Student: How does a nanobody grip a site where acidic strands lie beside a helix, with exposed aromatic rings between them? That is the problem posed by our target, a BolA/IbaG family iron-sulfur metabolism protein.

The target sequence is: MKVTPDNVKGYIQQGLECEYIEVDGDGRHFDAVIVSKAFEGKGLLQQQRLVFQVLGDRMEIIHALSMQTFTPEQWAKRA

The starting nanobody is: QVQLVESGGGLVQAGGSLRLSCAASGFISSIQVTGWYRQAPGKEREFVAAILTFRDLTYYADSVKGRFTISRDNAKNTVYLQMNSLKPEDTAVYYCAVLVLDPNNRLKSTTYWGQGTQVTVSS

Predicted starting complex, target first:
């Protein structure tokens, strides 16, 4: 089964409520921007670990995922 | 490739009101966040308020909560900052900024800034 950016987005959303999420990729390497209140109180590494925990075994078929993670406040103030 | 034009600044007495406008043009479909920042002489630029494009989620600096309101008019591609109960401490150049994601560059973000508009609050 060929994994698409929309599949990756859906997998993340199944286990993580996102205020904003965007995924792009070519089927082998994916990039994501993820904004979620679930990241509040967590540092960057902890935020990324949460997403990997949500994905679980699906990382085997996603192959490579690079992510930018933000709380809604971090996202709003990023400009 | 986004152009921002701020307007609405000026001189106002303490307790007064001003409404700032930030009109966006160019490649605006990728704008994710529009925000207002300000910089007083001799100080670092500071966050004032922001609104997220995909929702009407808004965020404010503590110093302006309850006095300033950010809003968006999608038909005009314009974001407003309503500033009420102005204080001399609000004197600054106010800048509009937008955050844009580039889908052709691994979702890297770019920030575009306007030229700034002066707000002066006299006592």
């Amino acid at each position: 089964m060929k994994v698409t950016p929309d599949n990756v987005k859906g997998y993340i959303q199944q286990g993580l409520e996102c205020e904003y999420i965007e995924v792009d990729g070519d089927g082998r390497h994916f990039d994501a921007v993820i904004v979620s209140k679930a990241f509040e109180g967590k540092g960057l590494l902890q935020q990324q670990r949460l997403v990997f925990q949500v994905l679980g075994d699906r990382m085997e078929i996603i192959h490579a995922l690079s992510m930018q993670t933000f709380t809604p406040e971090q996202w709003a103030k990023r400009a | 490739q986004v152009q921002l034009v701020e307007s609405g600044g000026g001189l106002v007495q303490a307790g007064g009101s001003l409404r700032l406008s930030c009109a966006a043009s160019g490649f605006i479909s990728s704008i994710q966040v529009t925000g207002w920042y300000r910089q007083a002489p001799g100080k670092e630029r500071e966050f004032v308020a922001a609104i997220l494009t995909f929702r009407d989620l808004t965020y404010y600096a503590d110093s302006v909560k309850g006095r300033f309101t950010i809003s968006r008019d999608n038909a005009k591609n314009t974001v407003y900052l309503q500033m009420n109960s102005l204080k001399p401490e609000d004197t600054a150049v106010y800048y509009c900024a937008v955050l844009v994601l580039d889908p052709n560059n691994r979702l890297k973000s770019t920030t575009y800034w306007g030229q700034g508009t002066q707000v002066t609050v006299s006592s």

Tutor: It has to cover the rings while accommodating the charges nearby. Every structure and binding change we discuss is computed, with none measured. Numbering runs sequentially along each chain, without an antibody scheme.

Student: The binder's Val33, in CDR1, rests against the target's Trp75 and Ala76. What does valine 33 to alanine do?

Tutor: It is predicted to be harmless. Alanine reaches only Ala76, and small contacts lost and gained elsewhere may balance out. The starting design remains the parent sequence.

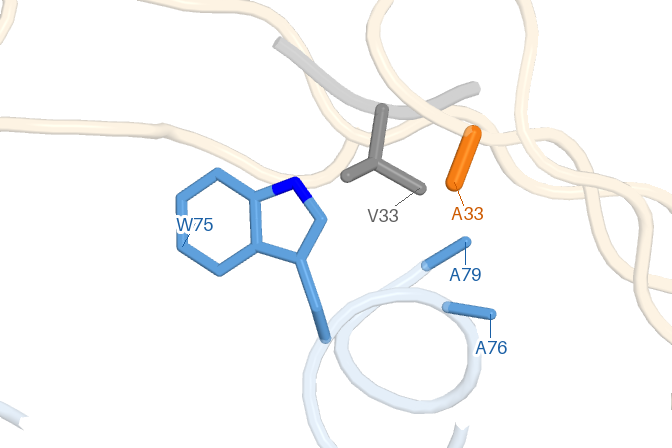
Valine 33 to alanine near the target's Trp75, Ala76 and Ala79, with the old side chain gray, the new one orange and target residues blue. Each close-up shows one of several predicted models, with close polar atoms joined by dashes; the description keeps to bonds found in a majority of the models.

Student: What about arginine 55 to asparagine in CDR2, with proline 103 to lysine and asparagine 104 to arginine in CDR3? Arg55 grazes the target's Cys18 and Glu19, Pro103 grazes its Asp24, and Asn104 has no lasting contact.

Tutor: Computed binding goes up, and this variant becomes the parent sequence. Lys103 forms a salt bridge with the target's Glu22, while the other two make no stable contact. That charge pairing is a plausible cause, though the mutations came together.

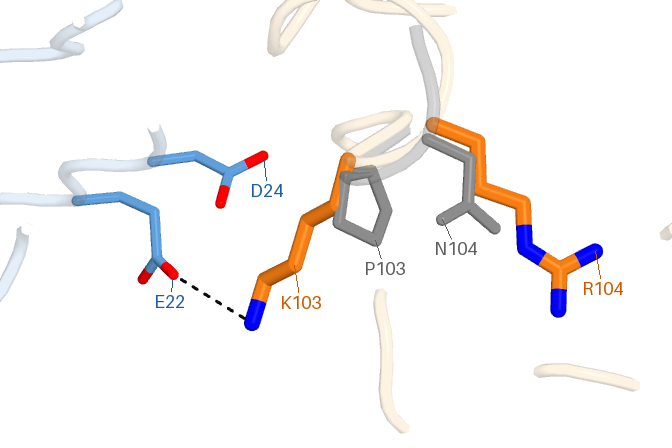
Proline 103 to lysine and asparagine 104 to arginine, with the target's Glu22 and Asp24.

Student: Ala50 in CDR2 sits against the target's Ala76. How does alanine 50 to arginine fare?

Tutor: It is predicted to be very harmful, and no reliable complex emerges. A long, charged side chain probably cannot fit where a methyl group meets the helix.

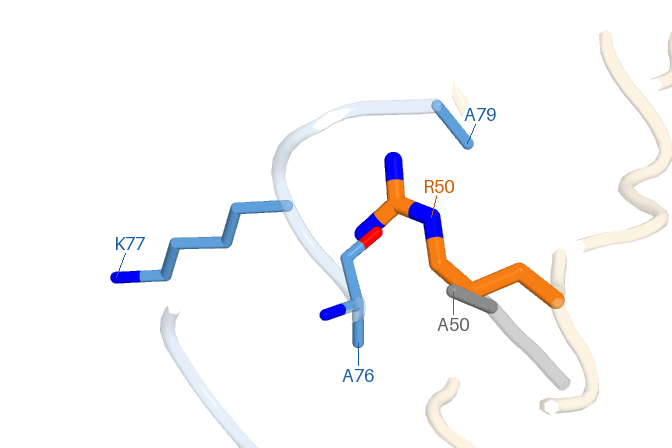
Alanine 50 to arginine near the target's Ala76, Lys77 and Ala79.

Student: Arg106 in CDR3 forms a salt bridge with the target's Asp31. And arginine 106 to leucine?

Tutor: Computed binding goes down sharply. Leu106 settles on the target's Glu22, Val23, Asp24 and Val33 and makes a backbone hydrogen bond to its Gln68. That is the usual place of the binder's Leu107, which loses part of its grip. A second leucine seems to compete for the patch and shift the loop.

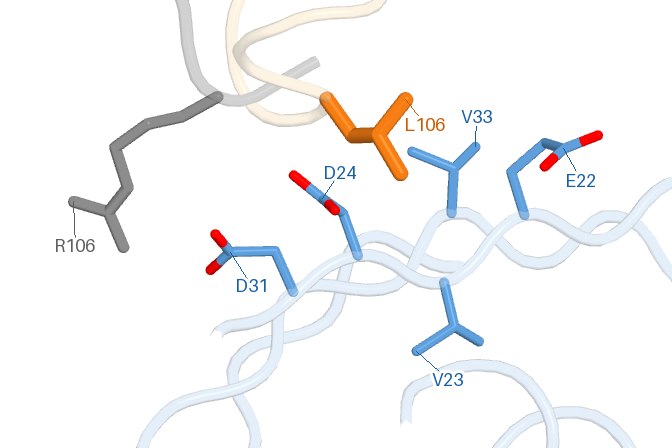
Arginine 106 to leucine, with the old binder laid onto the new pose beside the target's Glu22, Val23, Asp24, Asp31 and Val33.

Student: Suppose we combine phenylalanine 54 to leucine, tyrosine 59 to arginine and leucine 101 to phenylalanine. On the target, Phe54 covers Glu19, Tyr20 and Trp75; Tyr59 covers Pro72, Glu73 and Ala76; and Leu101 touches Tyr20 and Glu22.

Tutor: Together they are predicted to diminish binding greatly, leaving no dependable pose. Two CDR2 rings vanish while CDR3 gains bulk, so the fit could fail in several places.

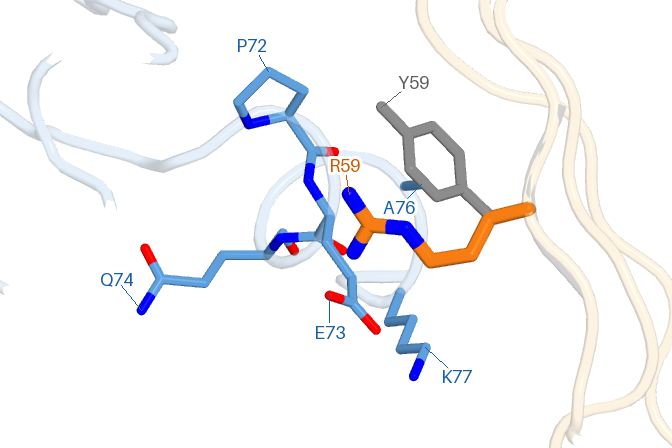
Tyrosine 59 to arginine, laid onto the earlier pose beside the target's Pro72, Glu73, Gln74, Ala76 and Lys77.

Student: And phenylalanine 54 to tryptophan alone, on that same Glu19, Tyr20 and Trp75 patch?

Tutor: That is predicted to be harmful. Tryptophan keeps those neighbors and adds a hydrogen bond to the backbone of the target's Glu19, so the contacts don't explain the drop.

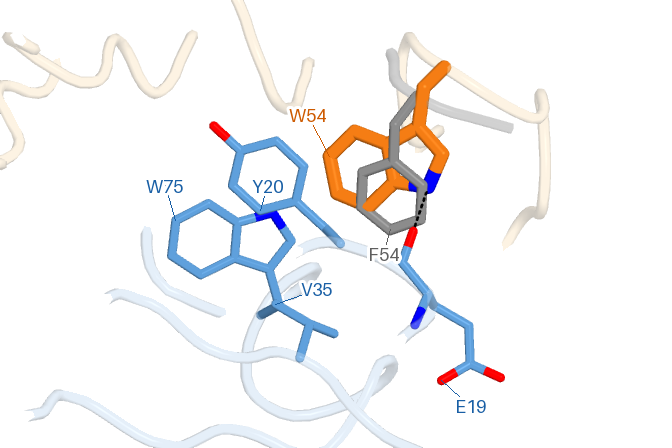
Phenylalanine 54 to tryptophan with the target's Glu19, Tyr20, Val35 and Trp75.

Student: Ser109 in CDR3 hydrogen-bonds to the target's Arg78. What happens with serine 109 to threonine?

Tutor: It is predicted to boost binding, giving a new parent sequence. Threonine keeps the hydrogen bond and also touches the target's Trp75. Its extra methyl group probably adds a little nonpolar packing without sacrificing the hydroxyl.

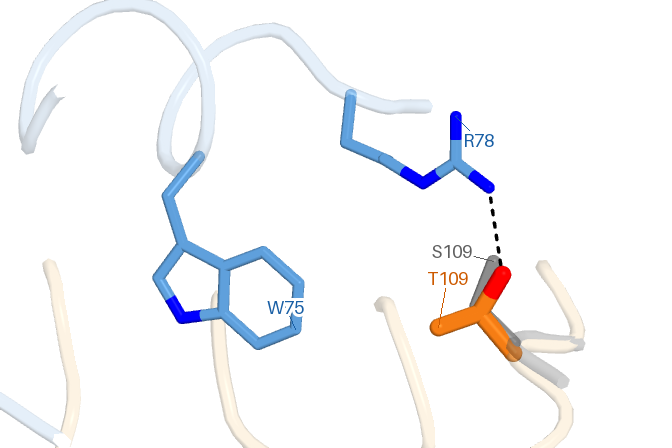
Serine 109 to threonine with the target's Trp75 and Arg78.

Student: Consider tyrosine 59 to phenylalanine, leucine 101 to aspartate and threonine 111 to asparagine. Tyr59 lies on the target's helix, Leu101 on its Tyr20 and Glu22, and Thr111 on its Ala79.

Tutor: Computed binding goes down steeply. Phe59 keeps the helix contacts, and Asn111 hydrogen-bonds to the backbone of the target's Arg78. Asp101 bonds to the target's Tyr20 but brings negative charge close to its Glu22, which loses the salt bridge with Lys103. Repulsion is a likely contributor, though it isn't isolated.

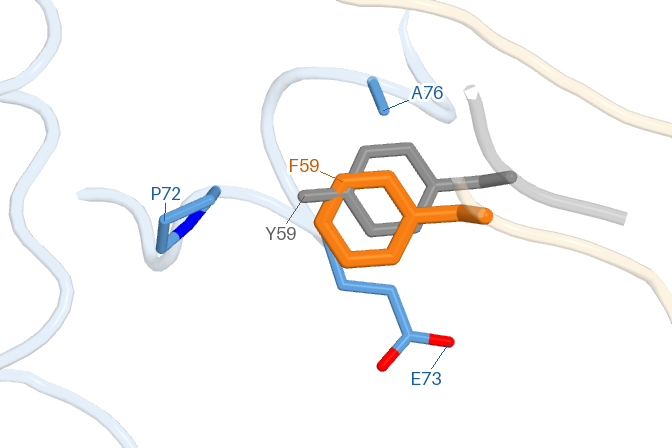
Tyrosine 59 to phenylalanine with the target's Pro72, Glu73 and Ala76.

Student: Asp102 in CDR3 has no lasting contact with the target. Does aspartate 102 to phenylalanine matter?

Tutor: It is predicted to be harmless. The ring finds no partner either, although Leu101 shifts toward the target's Val33 and Trp75. The parent sequence stays as it is.

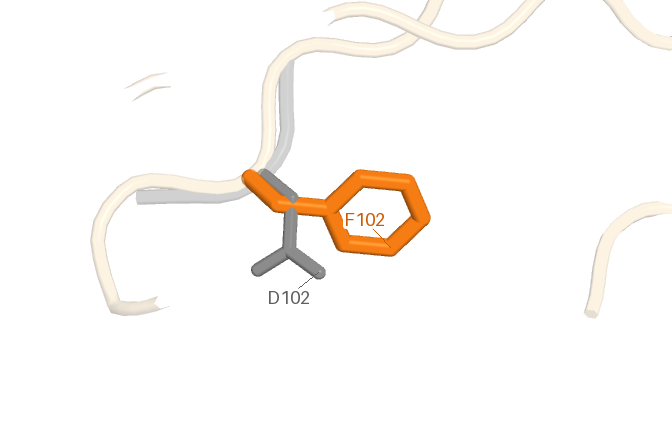
Aspartate 102 to phenylalanine, with no target residue close enough to draw.

Student: What of isoleucine 28 to threonine, threonine 34 to methionine and arginine 106 to glycine? The first two, in CDR1, make no regular contact, while Arg106 pairs with the target's Asp31.

Tutor: The set is predicted to be helpful and becomes the parent sequence. Thr28 and Met34 stay off the target, and Gly106 only brushes its Asp24 and Asp31. The binder's Gln32 now hydrogen-bonds to the target's Tyr20 and Trp75, perhaps because CDR1 settles differently. No single mutation earns the credit, but the Asp31 salt bridge looks dispensable here.

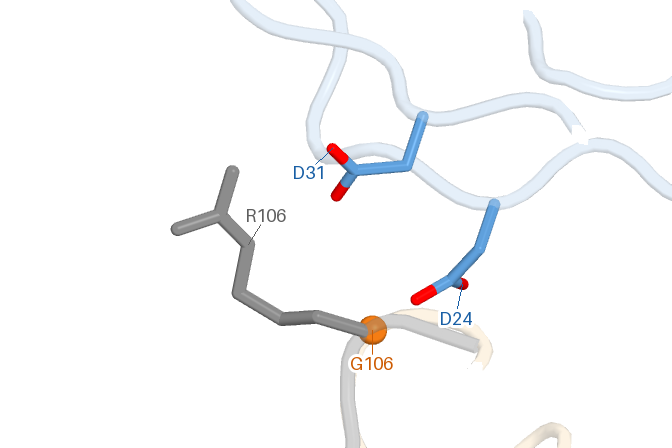
Arginine 106 to glycine with the target's Asp24 and Asp31.

Student: Take glutamine 32 to isoleucine, leucine 99 to isoleucine and lysine 103 to leucine. Gln32 has those hydrogen bonds, Leu99 lies against the target's Trp75 and Arg78, and Lys103 pairs with its Glu22.

Tutor: This variant is predicted to be strongly harmful. Ile32 and Leu103 still touch the target but cannot supply the hydrogen bonds or salt bridge. Ile99 and Thr109 both lose contact with its Trp75. Lost polar pairing and altered packing may both contribute.

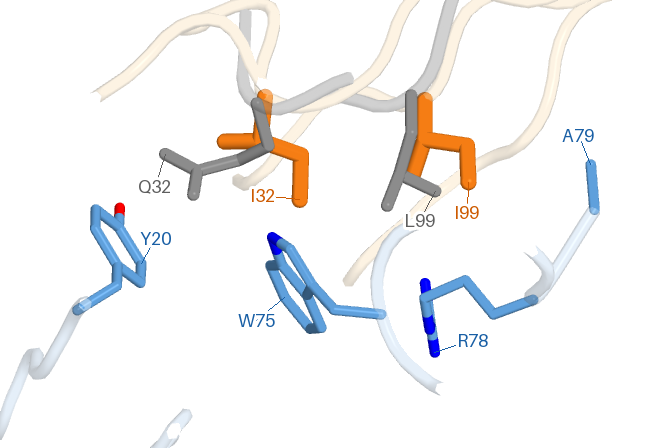
Glutamine 32 to isoleucine and leucine 99 to isoleucine, with the target's Tyr20, Trp75, Arg78 and Ala79.

Student: How about leucine 57 to serine, lysine 103 to arginine and threonine 109 to serine? Leu57 in CDR2 skims the target's Lys37, Lys103 pairs with its Glu22, and Thr109 meets its Trp75 and Arg78.

Tutor: Computed binding holds about level, so the parent sequence stands. Ser57 leaves the target, Arg103 preserves the salt bridge, and Ser109 keeps only the Arg78 hydrogen bond. Either positive side chain seems to serve at 103. Threonine's earlier advantage may be offset here, or may depend on context.

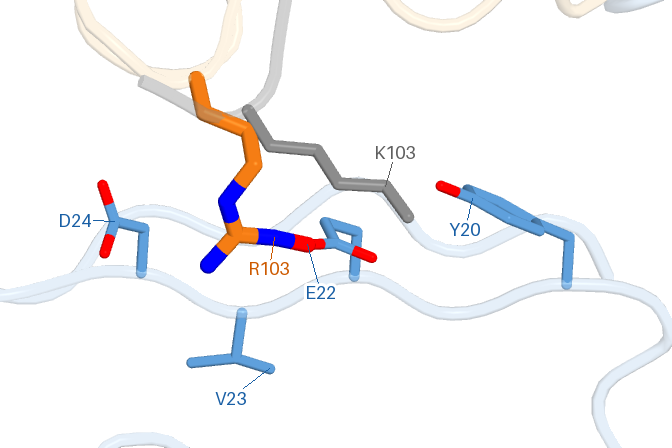
Lysine 103 to arginine with the target's Tyr20, Glu22, Val23 and Asp24.

Student: And tyrosine 59 to serine, leucine 101 to phenylalanine and threonine 111 to serine? The old residues cover the target's helix, its Tyr20 and Glu22, and its Ala79, respectively.

Tutor: They are predicted to diminish binding severely. Ser59 hardly reaches the helix, while Ser111 still touches Ala79. Phe101 lies against the target's Tyr20, Val33 and Trp75, and the binder's Gln32 loses its hydrogen bond to Trp75. Lost helix coverage and crowding near Gln32 are both possible causes.

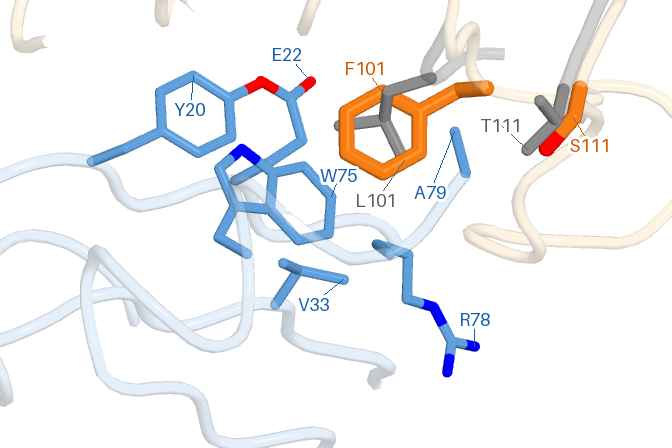
Leucine 101 to phenylalanine and threonine 111 to serine, with the target's Tyr20, Glu22, Val33, Trp75, Arg78 and Ala79.

Student: What about serine 29 to aspartate, valine 33 to alanine and leucine 57 to serine? Ser29 has no lasting contact, the binder's Val33 meets the target's Trp75 and Ala76, and Leu57 skims its Lys37.

Tutor: They are predicted to be harmless, and none is carried forward. Asp29 and Ser57 stay clear of the target, and Ala33 just grazes its Ala76. The binder's Leu52 reaches Trp75, possibly compensating.

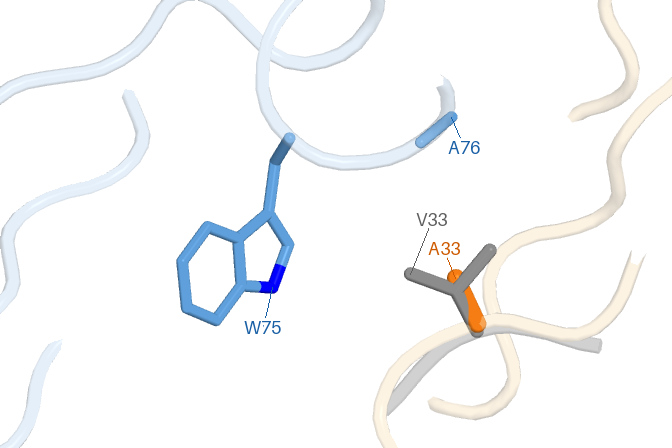
Valine 33 to alanine with the target's Trp75 and Ala76.

Student: Suppose we make valine 33 to leucine, leucine 101 to tryptophan and leucine 107 to tyrosine. The binder's Val33 meets the target's helix, Leu101 its Tyr20 and Glu22, and Leu107 its strands around Val23 and Ala32.

Tutor: Computed binding goes down drastically, with no trustworthy pose. All three side chains grow, so overcrowding is plausible, but we can't say where.

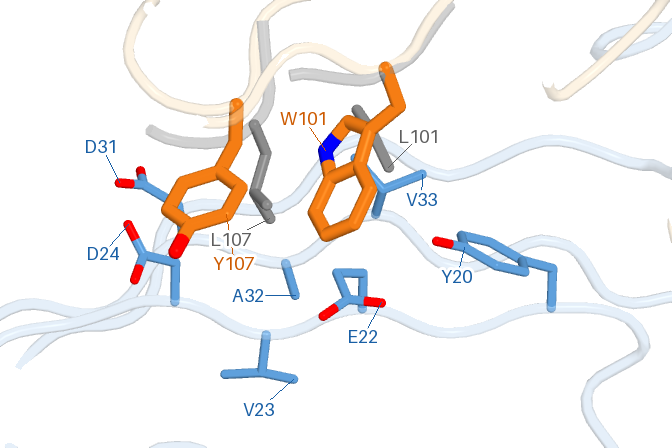
Leucine 107 to tyrosine and leucine 101 to tryptophan, laid onto the earlier pose beside the target's Tyr20, Glu22, Val23, Asp24, Asp31, Ala32 and Val33.

Student: Tyr59 covers the target's Pro72, Glu73 and Ala76. What does tyrosine 59 to lysine do alone?

Tutor: It is predicted to be harmful. Lysine touches the same residues but forms no salt bridge with Glu73, and the binder's Gln32 loses its hydrogen bond to the target's Trp75. A flexible chain may cover this helix less well than tyrosine does.

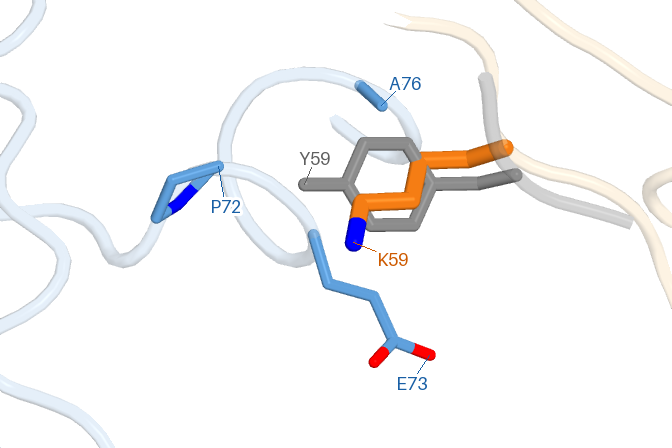
Tyrosine 59 to lysine with the target's Pro72, Glu73 and Ala76.

Student: Which design comes out best overall?

Tutor: The parent sequence carrying Thr28, Met34, Asn55, Lys103, Arg104, Gly106 and Thr109. Its modelled interface is confident, and its predicted binding is far better than the starting design's.

Its sequence is: QVQLVESGGGLVQAGGSLRLSCAASGFTSSIQVMGWYRQAPGKEREFVAAILTFNDLTYYADSVKGRFTISRDNAKNTVYLQMNSLKPEDTAVYYCAVLVLDKRNGLKTTTYWGQGTQVTVSS

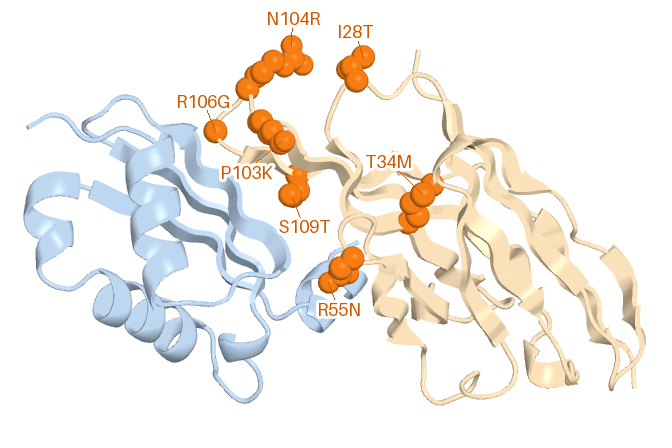
The final complex, with the target pale blue, the binder pale orange and side chains that differ from the start as orange spheres.

Student: So what does this target want from a binder?

Tutor: The predictions favor close packing with a few well-placed polar groups. Along the target's helix, that means a small residue at binder position 50 and tyrosine at 59. Around its Tyr20 and Trp75, the best design uses Phe54, Leu99, Leu101 and the hydrogen-bonding Gln32. Leu107 anchors the strands, a positive side chain at 103 pairs with the target's Glu22, and Thr109 bridges its Trp75 and Arg78. Framework residues Tyr37, Phe47 and Trp113 cover the target's tail end.

The predictions disfavor arginine at 50, tryptophan at 54, lysine at 59 and a competing leucine at 106. Acid or extra bulk at 101 also looks risky, though it appears only alongside other mutations. Binder positions 29, 57 and 102 seem tolerant, and 33 accepts a smaller side chain.